Designing a minibinder for a Ponticaulis DUF11 protein

The target is a DUF11 domain-containing protein from Ponticaulis sp.

Target sequence: MVSAVVFGLMSLPAFAEGLLVEQRAEVAVSVEMETGETVEELRPAELVRPGETVVFTVHFENQMAEAAENIVLEMPVPEEMVFVQGSADYEGVNTLYSVGDGVFHSWSDLIIEDETGSRSAGADDVRAIKWVFTDAVPANTVDEISFRAVLK

Starting binder sequence: MDREYEIPLYTGLYQAPDDDPDVLRPVFIQYAYVDDDGDLVYYVKDALGDYYDVYKSDVLLPFLR

Predicted complex (target, then binder):
């Protein structure tokens, strides 16, 4: 069904009603410039080793002639990775988190409950992120949204 | 139009058979199917933009295990 169509369409994996959504992953590396300064460079995350930081990006484009409202993007955070706190915050977006129970909360309300009691969740407890867009995405807008996580 | 665009995006970590076991490949699940032998297979896109099939058993994926 999809292999030949996939090469043409899989560069457009979540195309519904003219809203294009694509994902990518990049490793953040520190590069020393000839000036002695260190800068961050993003490279395709073909292979990721423990301790490396991955930037997971969603590229989206509203190809419609009208604004896209009520957009919600949901992304897993693999349990093998530790979310980088604050890295998923954006203006015009309400960012919510889950510890894997399918229920989403703001960061400050995120709780772990276990047999010994309850505690505030930390970065290593995050298993999914939900971006709830509070602003409409205008017609013909191209933009990106991302979060960071470190491979354990 | 009172539409809601809820878009789940699935990211897994692929443990390729020939790789160092500590090395993982981020992959984006496009769809899944069952092959002729009854094995669950993911059609994925990797970080280089290449598409291919991998066995579910080789992919670390939260919420779809």
């Amino acid at each position: 069904m999809v292999s030949a169509v996939v090469f043409g369409l899989m560069s457009l994996p979540a195309f519904a009603e003219g809203l294009l959504v694509e994902q990518r992953a990049e490793v953040a590396v520190s590069v020393e410039m000839e000036t002695g300064e260190t800068v961050e460079e993003l490279r395709p995350a073909e292979l990721v080793r423990p301790g490396e930081t991955v930037v997971f990006t969603v590229h989206f484009e509203n190809q419609m002639a009208e604004a896209a409202e009520n957009i919600v993007l949901e992304m897993p955070v693999p349990e093998e990775m530790v979310f980088v706190q604050g890295s998923a915050d954006y203006e015009g977006v309400n960012t919510l988190y889950s510890v894997g129970d399918g229920v989403f909360h703001s960061w400050s309300d995120l709780i772990i409950e276990d047999e010994t009691g309850s505690r505030s969740a930390g970065a290593d407890d995050v298993r999914a992120i939900k971006w709830v867009f509070t602003d409409a995405v205008p017609a013909n807008t191209v933009d990106e949204i991302s979060f960071r996580a470190v491979l354990k | 139009m009172d539409r809601e665009y809820e878009i789940p995006l699935y990211t897994g970590l692929y443990q390729a058979p020939d790789d160092d076991p500590d090395v993982l490949r981020p992959v984006f699940i496009q769809y899944a199917y069952v092959d002729d032998d009854g094995d669950l297979v993911y059609y994925v896109k990797d970080a280089l933009g290449d598409y291919y099939d991998v066995y579910k058993s080789d992919v670390l994926l939260p919420f779809l295990r």

Every structure and effect described here rests on a computer prediction of the interface, not on measurement.

Q: What happens with three binder mutations, Ile7 to Tyr, Arg25 to Phe and Leu48 to Phe? Ile7 pairs its backbone with target Val72 and Glu74 and touches Leu73. Arg25 forms a salt bridge with target Glu46 and touches Leu47, while Leu48 meets target Pro44 and Glu46.

A: Predicted affinity falls sharply. The binder cannot be placed reliably, and no single mutation can be blamed.

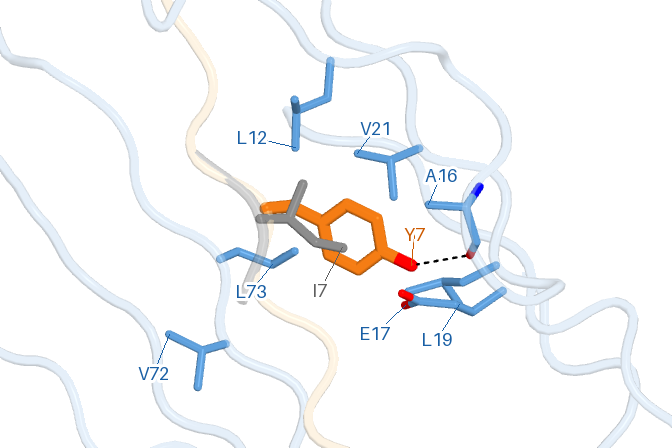
Ile7 to Tyr near target Val72 and Leu73, with the old side chain gray, the new one orange and target residues blue. Throughout, dashed lines are the polar contacts of just the one model drawn; some don't hold up in repeat predictions, and the text doesn't count them.

Q: What about Phe28 to Asp, where the binder's ring lies against target Gln23, Arg24 and Ala25?

A: This brings a large fall in predicted affinity, with no dependable binding arrangement. A short, charged side chain probably cannot replace the ring's broad cover of this target strand.

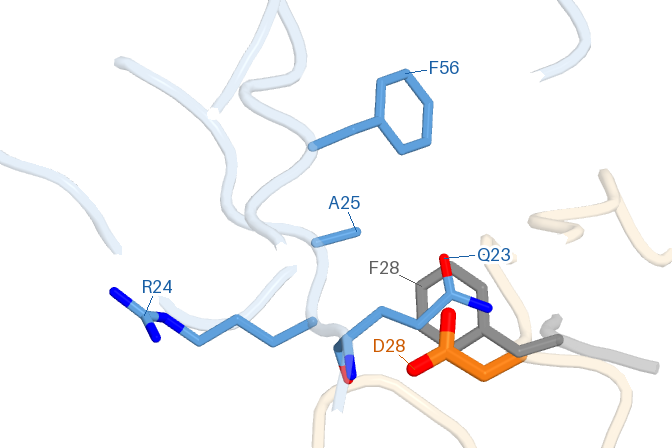
Phe28 to Asp beside target Gln23, Arg24 and Ala25.

Q: How do Leu13 to Val, Arg25 to Ile and Pro62 to Tyr fare together? On the target, Leu13 touches Pro78, Glu80 and Met81, Arg25 holds Glu46 and Leu47, and Pro62 meets Pro76 and Pro78.

A: Predicted affinity falls steeply, so the starting design remains the current lead. The variant's placement is too uncertain to reveal a cause.

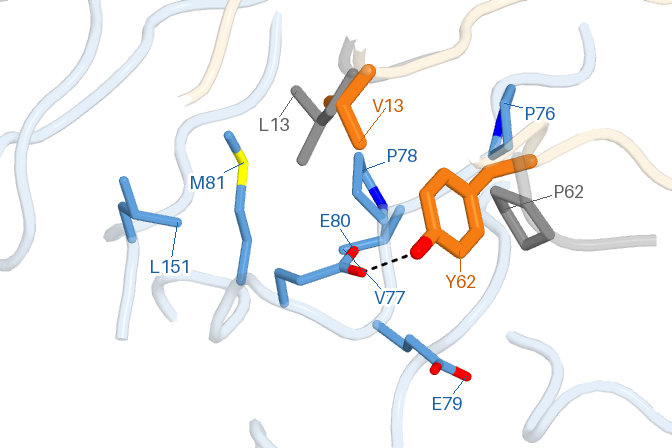
Pro62 to Tyr and Leu13 to Val around target Pro76, Pro78 and Met81.

Q: Does Asp2 to Ser matter, at a loop residue that only grazes target Asn70?

A: Predicted affinity rises, and this variant becomes the current lead. Serine's contact with Asn70 is just as faint, leaving the gain unexplained.

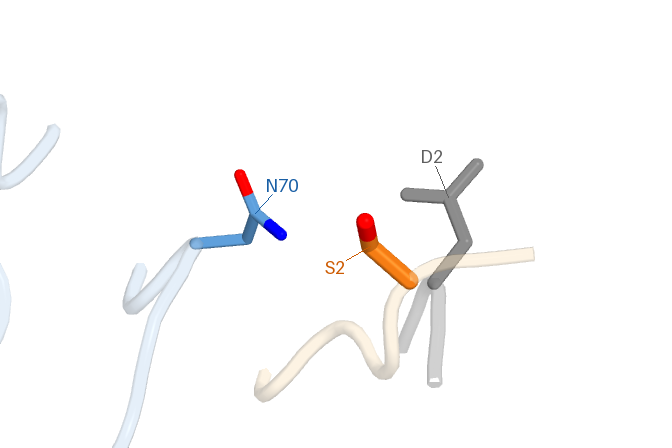
Asp2 to Ser near target Asn70.

Q: What does Tyr5 to Gln do? This strand residue rests on target Leu19, Ala68 and Ile71, with backbone hydrogen bonds to Asn70 and Val72.

A: Predicted affinity holds steady, and the mutation is not kept. Glutamine retains the backbone pairing and Ile71, and bonds to the backbone of target Glu69, perhaps offsetting the lost ring contacts.

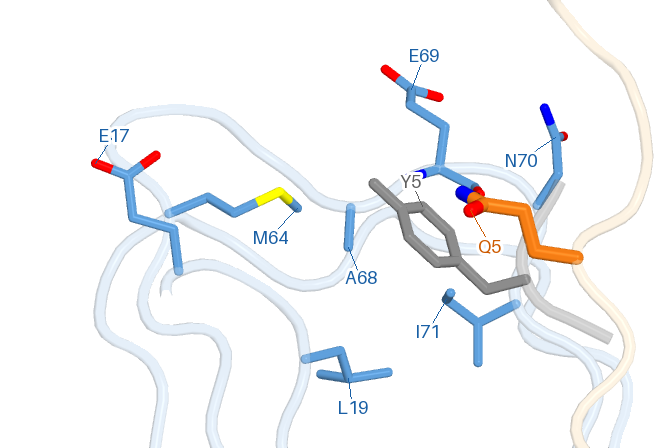
Tyr5 to Gln among target Leu19, Glu69 and Ile71.

Q: And Tyr51 to Ile, at a strand position with no lasting target contact?

A: There is little change in predicted affinity, so Tyr51 stays. Isoleucine does not engage the target either, which likely explains the indifference.

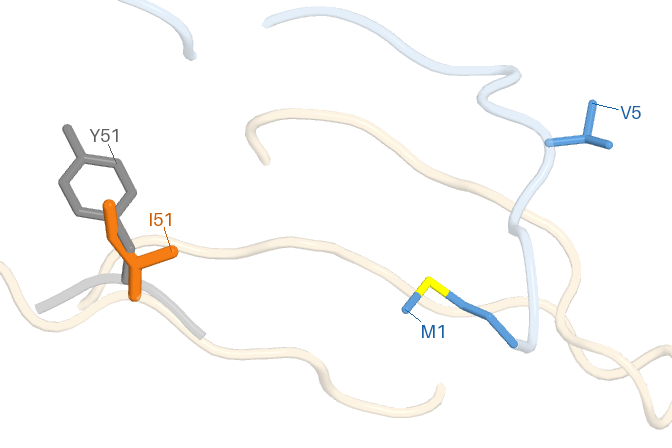
Tyr51 to Ile, with target Met1 and Val5.

Q: What comes of combining Tyr5 to Leu, Glu6 to Leu and Pro62 to Asn? Tyr5 rests on target Leu19, Ala68 and Ile71. Glu6 touches target Val72 near the like-charged Glu74, and Pro62 lies against target Pro76, Val77 and Pro78.

A: Predicted affinity rises, and all three enter the current lead. Leu5 keeps the strand pairing and target Ile71, Leu6 keeps Val72, and Asn62 hydrogen bonds to the backbone of Val77. That bond or reduced charge repulsion may help, but the contributions cannot be separated.

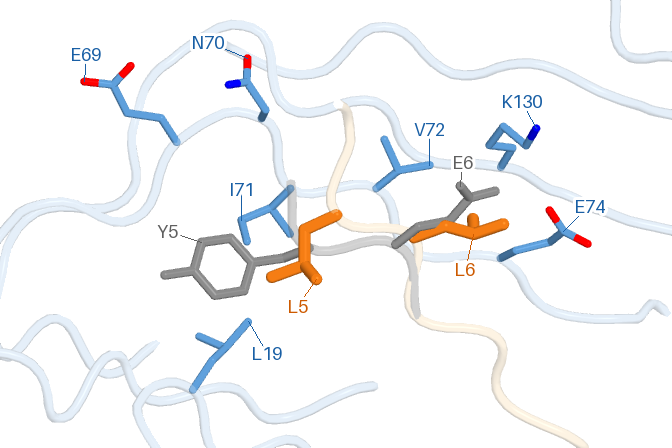
Tyr5 to Leu and Glu6 to Leu along target Ile71, Val72 and Glu74.

Q: What is the effect of Arg25 to Leu alone, given the arginine's salt bridge to target Glu46 and its contact with Leu47?

A: Predicted affinity falls heavily, and no trustworthy complex emerges. Leucine cannot form the salt bridge, whose loss probably matters here and may also have hurt the variants carrying Phe or Ile at this position.

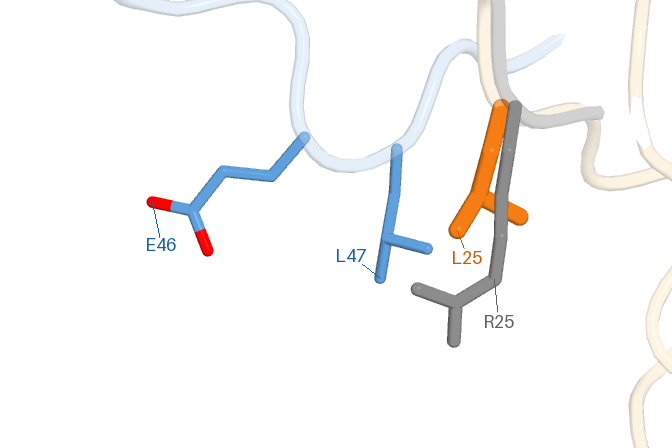
Arg25 to Leu beside target Glu46 and Leu47.

Q: How about Leu64 to His, at a loop residue touching target Pro76 and Ala128?

A: Predicted affinity stays level, and Leu64 is retained. Histidine makes no persistent contact, but binder Asn62 gains a hydrogen bond to the backbone of target Arg127, possibly compensating.

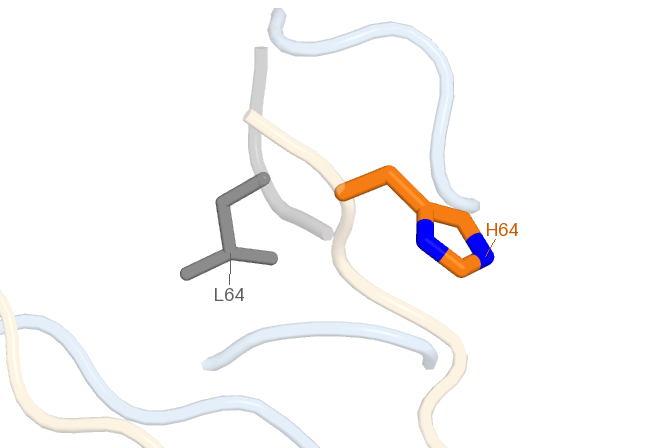
Leu64 to His, with the old binder overlaid on the new pose.

Q: What follows from Lys45 to Met, where the lysine only brushes target Gln23?

A: The current lead stands, with predicted affinity essentially unchanged. Methionine is equally peripheral, suggesting that this position contributes little, although binder Tyr10 picks up contact with target Met10.

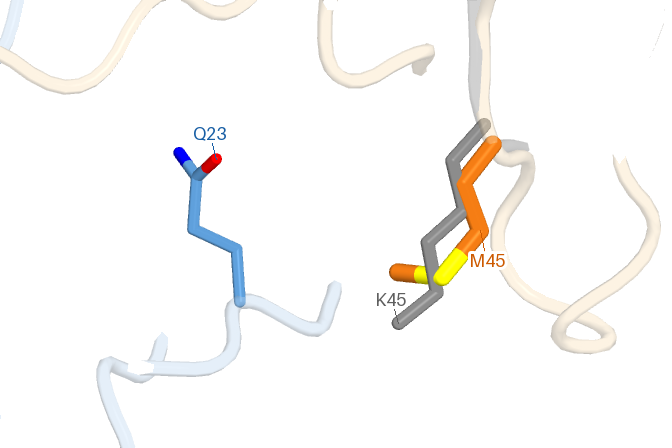
Lys45 to Met near target Gln23.

Q: How does Leu6 to Pro turn out, at the strand residue lying against target Val72?

A: Predicted affinity falls. Proline still touches Val72, but neighboring binder Leu5 loses its backbone bonds to target Asn70 and Val72 and its contact with Ile71. Proline's constrained backbone probably distorts the pairing between the strands.

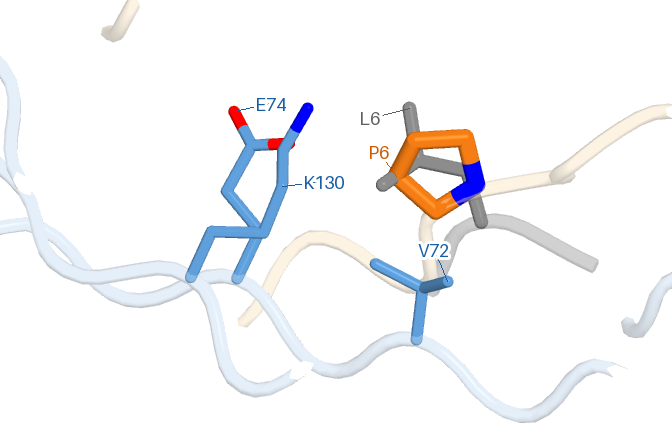
Leu6 to Pro beside target Val72.

Q: What does Phe28 to Val do where the ring spans target Gln23, Arg24 and Ala25?

A: The fall in predicted affinity is large. Valine reaches only Gln23. Together with the aspartate result, this suggests that the site needs a broad side chain, and that being hydrophobic is not enough.

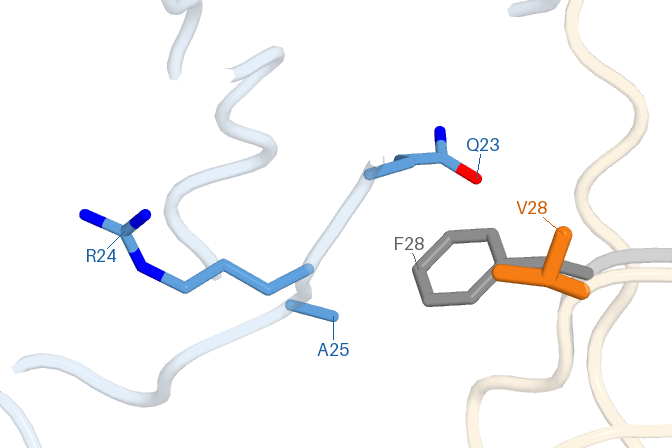
Phe28 to Val against target Gln23, Arg24 and Ala25.

Q: What about Pro8 to Lys, at a strand residue that scarcely reaches target Glu74?

A: Predicted affinity rises, and Lys8 joins the current lead. It lies against Glu74 and forms a salt bridge, the likely source of the gain. Binder Asn62 also gains contact with target Pro78 and a hydrogen bond to the backbone of Glu79.

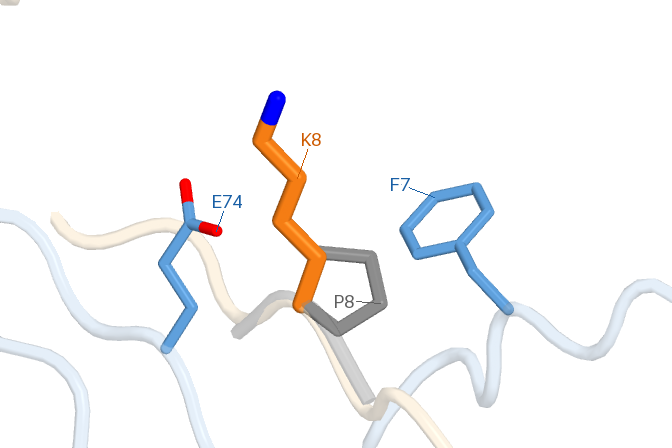
Pro8 to Lys with target Glu74 and Phe7.

Q: How does Asp20 to Gln fare, when this loop aspartate forms a salt bridge with target Arg49?

A: Predicted affinity hardly moves, and Asp20 stays. Glutamine loses the bridge without finding another partner. This charge pair may be worth little, as is common where water competes for the charges.

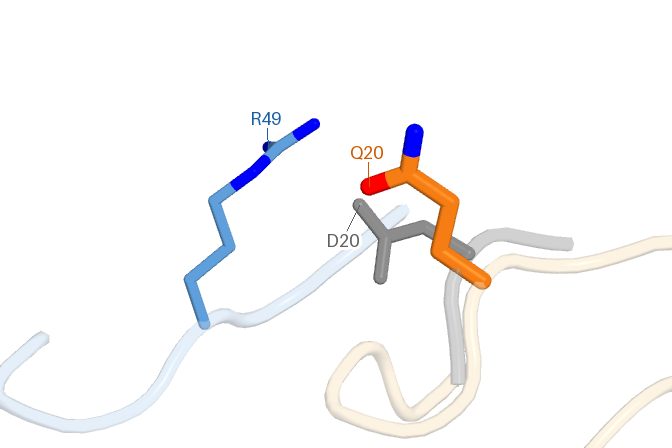
Asp20 to Gln near target Arg49.

Q: And Leu24 to Lys, at a loop residue that pairs its backbone with target Val48 and touches Leu151?

A: Predicted affinity is about the same, so the current lead is unchanged. Lysine preserves both interactions, its long hydrocarbon stem probably standing in for leucine. Elsewhere, binder Leu13 loses target Glu80, and binder Asn62 loses its bond to Glu79.

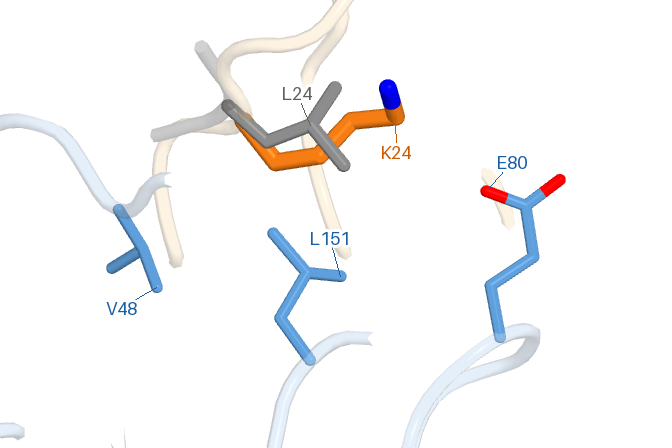
Leu24 to Lys with target Val48, Glu80 and Leu151.

Q: What does Phe28 to Asp do in the current lead, where the ring still covers target Gln23, Arg24 and Ala25?

A: Again predicted affinity falls sharply. Aspartate merely skims Gln23, and binder Asn62 loses its bond to target Glu79. The gains made elsewhere apparently cannot replace the ring's packing.

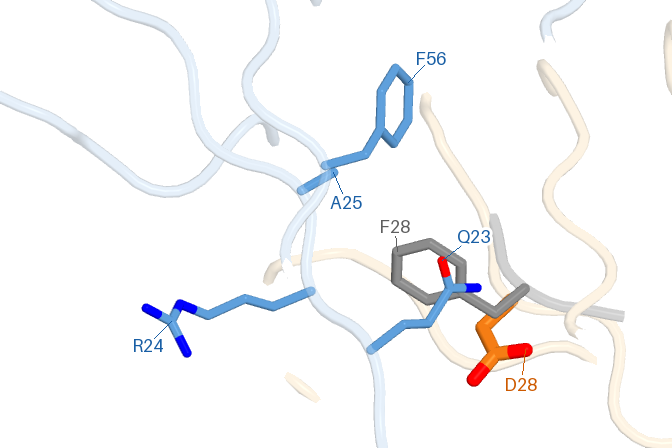
Phe28 to Asp near target Gln23, Arg24, Ala25 and Phe56.

Q: What happens with Phe63 to Glu, at a loop position that has no stable target contact in the current lead?

A: Predicted affinity rises, and the mutation is kept. Glutamate has no stable contact either. Binder Thr11 gains target Pro76 while binder Asn62 stops resting against Glu79, but these shifts do not clearly explain the result.

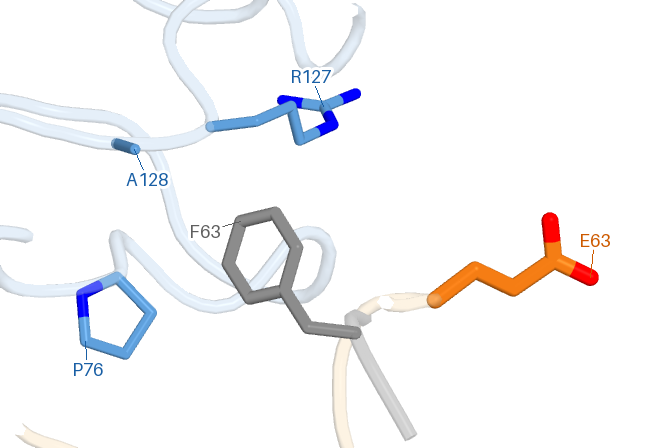
Phe63 to Glu with target Pro76, Arg127 and Ala128.

Q: What comes of Leu6 to Asp, where the leucine sits against target Val72?

A: Predicted affinity shows no real change, and Leu6 stays. Aspartate makes only glancing contact with Val72, so neither hydrophobic packing nor avoiding a negative charge seems essential here, at least with binder Lys8 present.

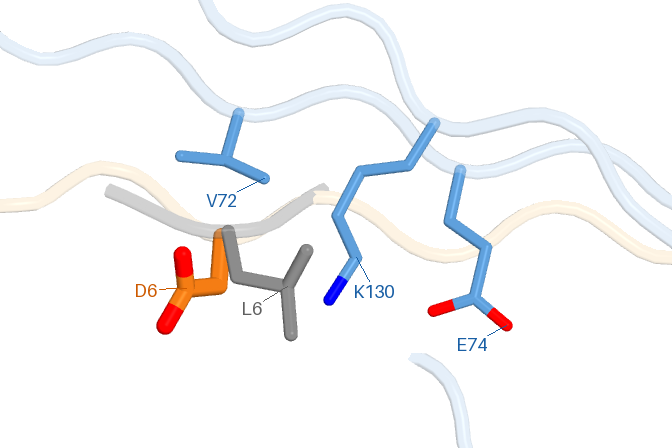
Leu6 to Asp near target Val72, Glu74 and Lys130.

The best design carries Asp2 to Ser, Tyr5 to Leu, Glu6 to Leu, Pro8 to Lys, Pro62 to Asn and Phe63 to Glu. Its predicted affinity is far above that of the start, and its interface is modelled with confidence.

Final binder sequence: MSRELLIKLYTGLYQAPDDDPDVLRPVFIQYAYVDDDGDLVYYVKDALGDYYDVYKSDVLLNELR

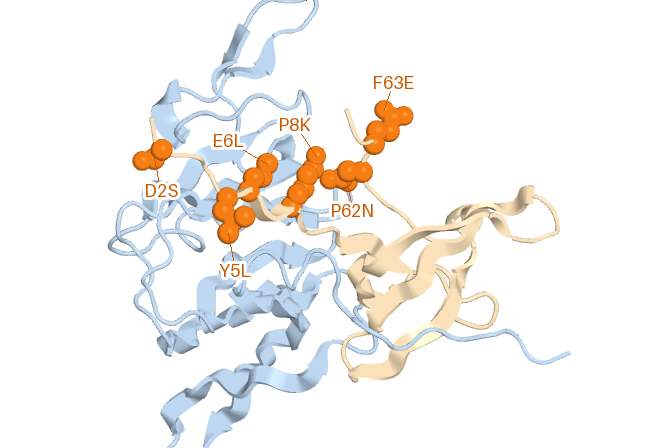
The final complex, with the target pale blue, the binder pale orange and the changed side chains as orange spheres.

The predictions favor a binder strand, from positions 5 to 9, that pairs with the backbone of target Asn70, Val72 and Glu74. Within it, hydrophobic Ile7 and Leu9 lie against target Val21 and its neighbors, while a positive side chain at position 8 complements Glu74. They also favor binder Arg25 opposite target Glu46, and a broad aromatic ring at position 28 across target Gln23 to Ala25. Binder Leu13 and Asn62 meet the target loop around Pro78 through packing and hydrogen bonds, though neither is tested alone.

Serine at binder position 2 and glutamate at 63 are favored for unclear reasons, and positions 20, 24, 45, 51 and 64 tolerate the mutations tried. The predictions argue against proline at position 6, a hydrophobic replacement for Arg25, and a small side chain in place of Phe28.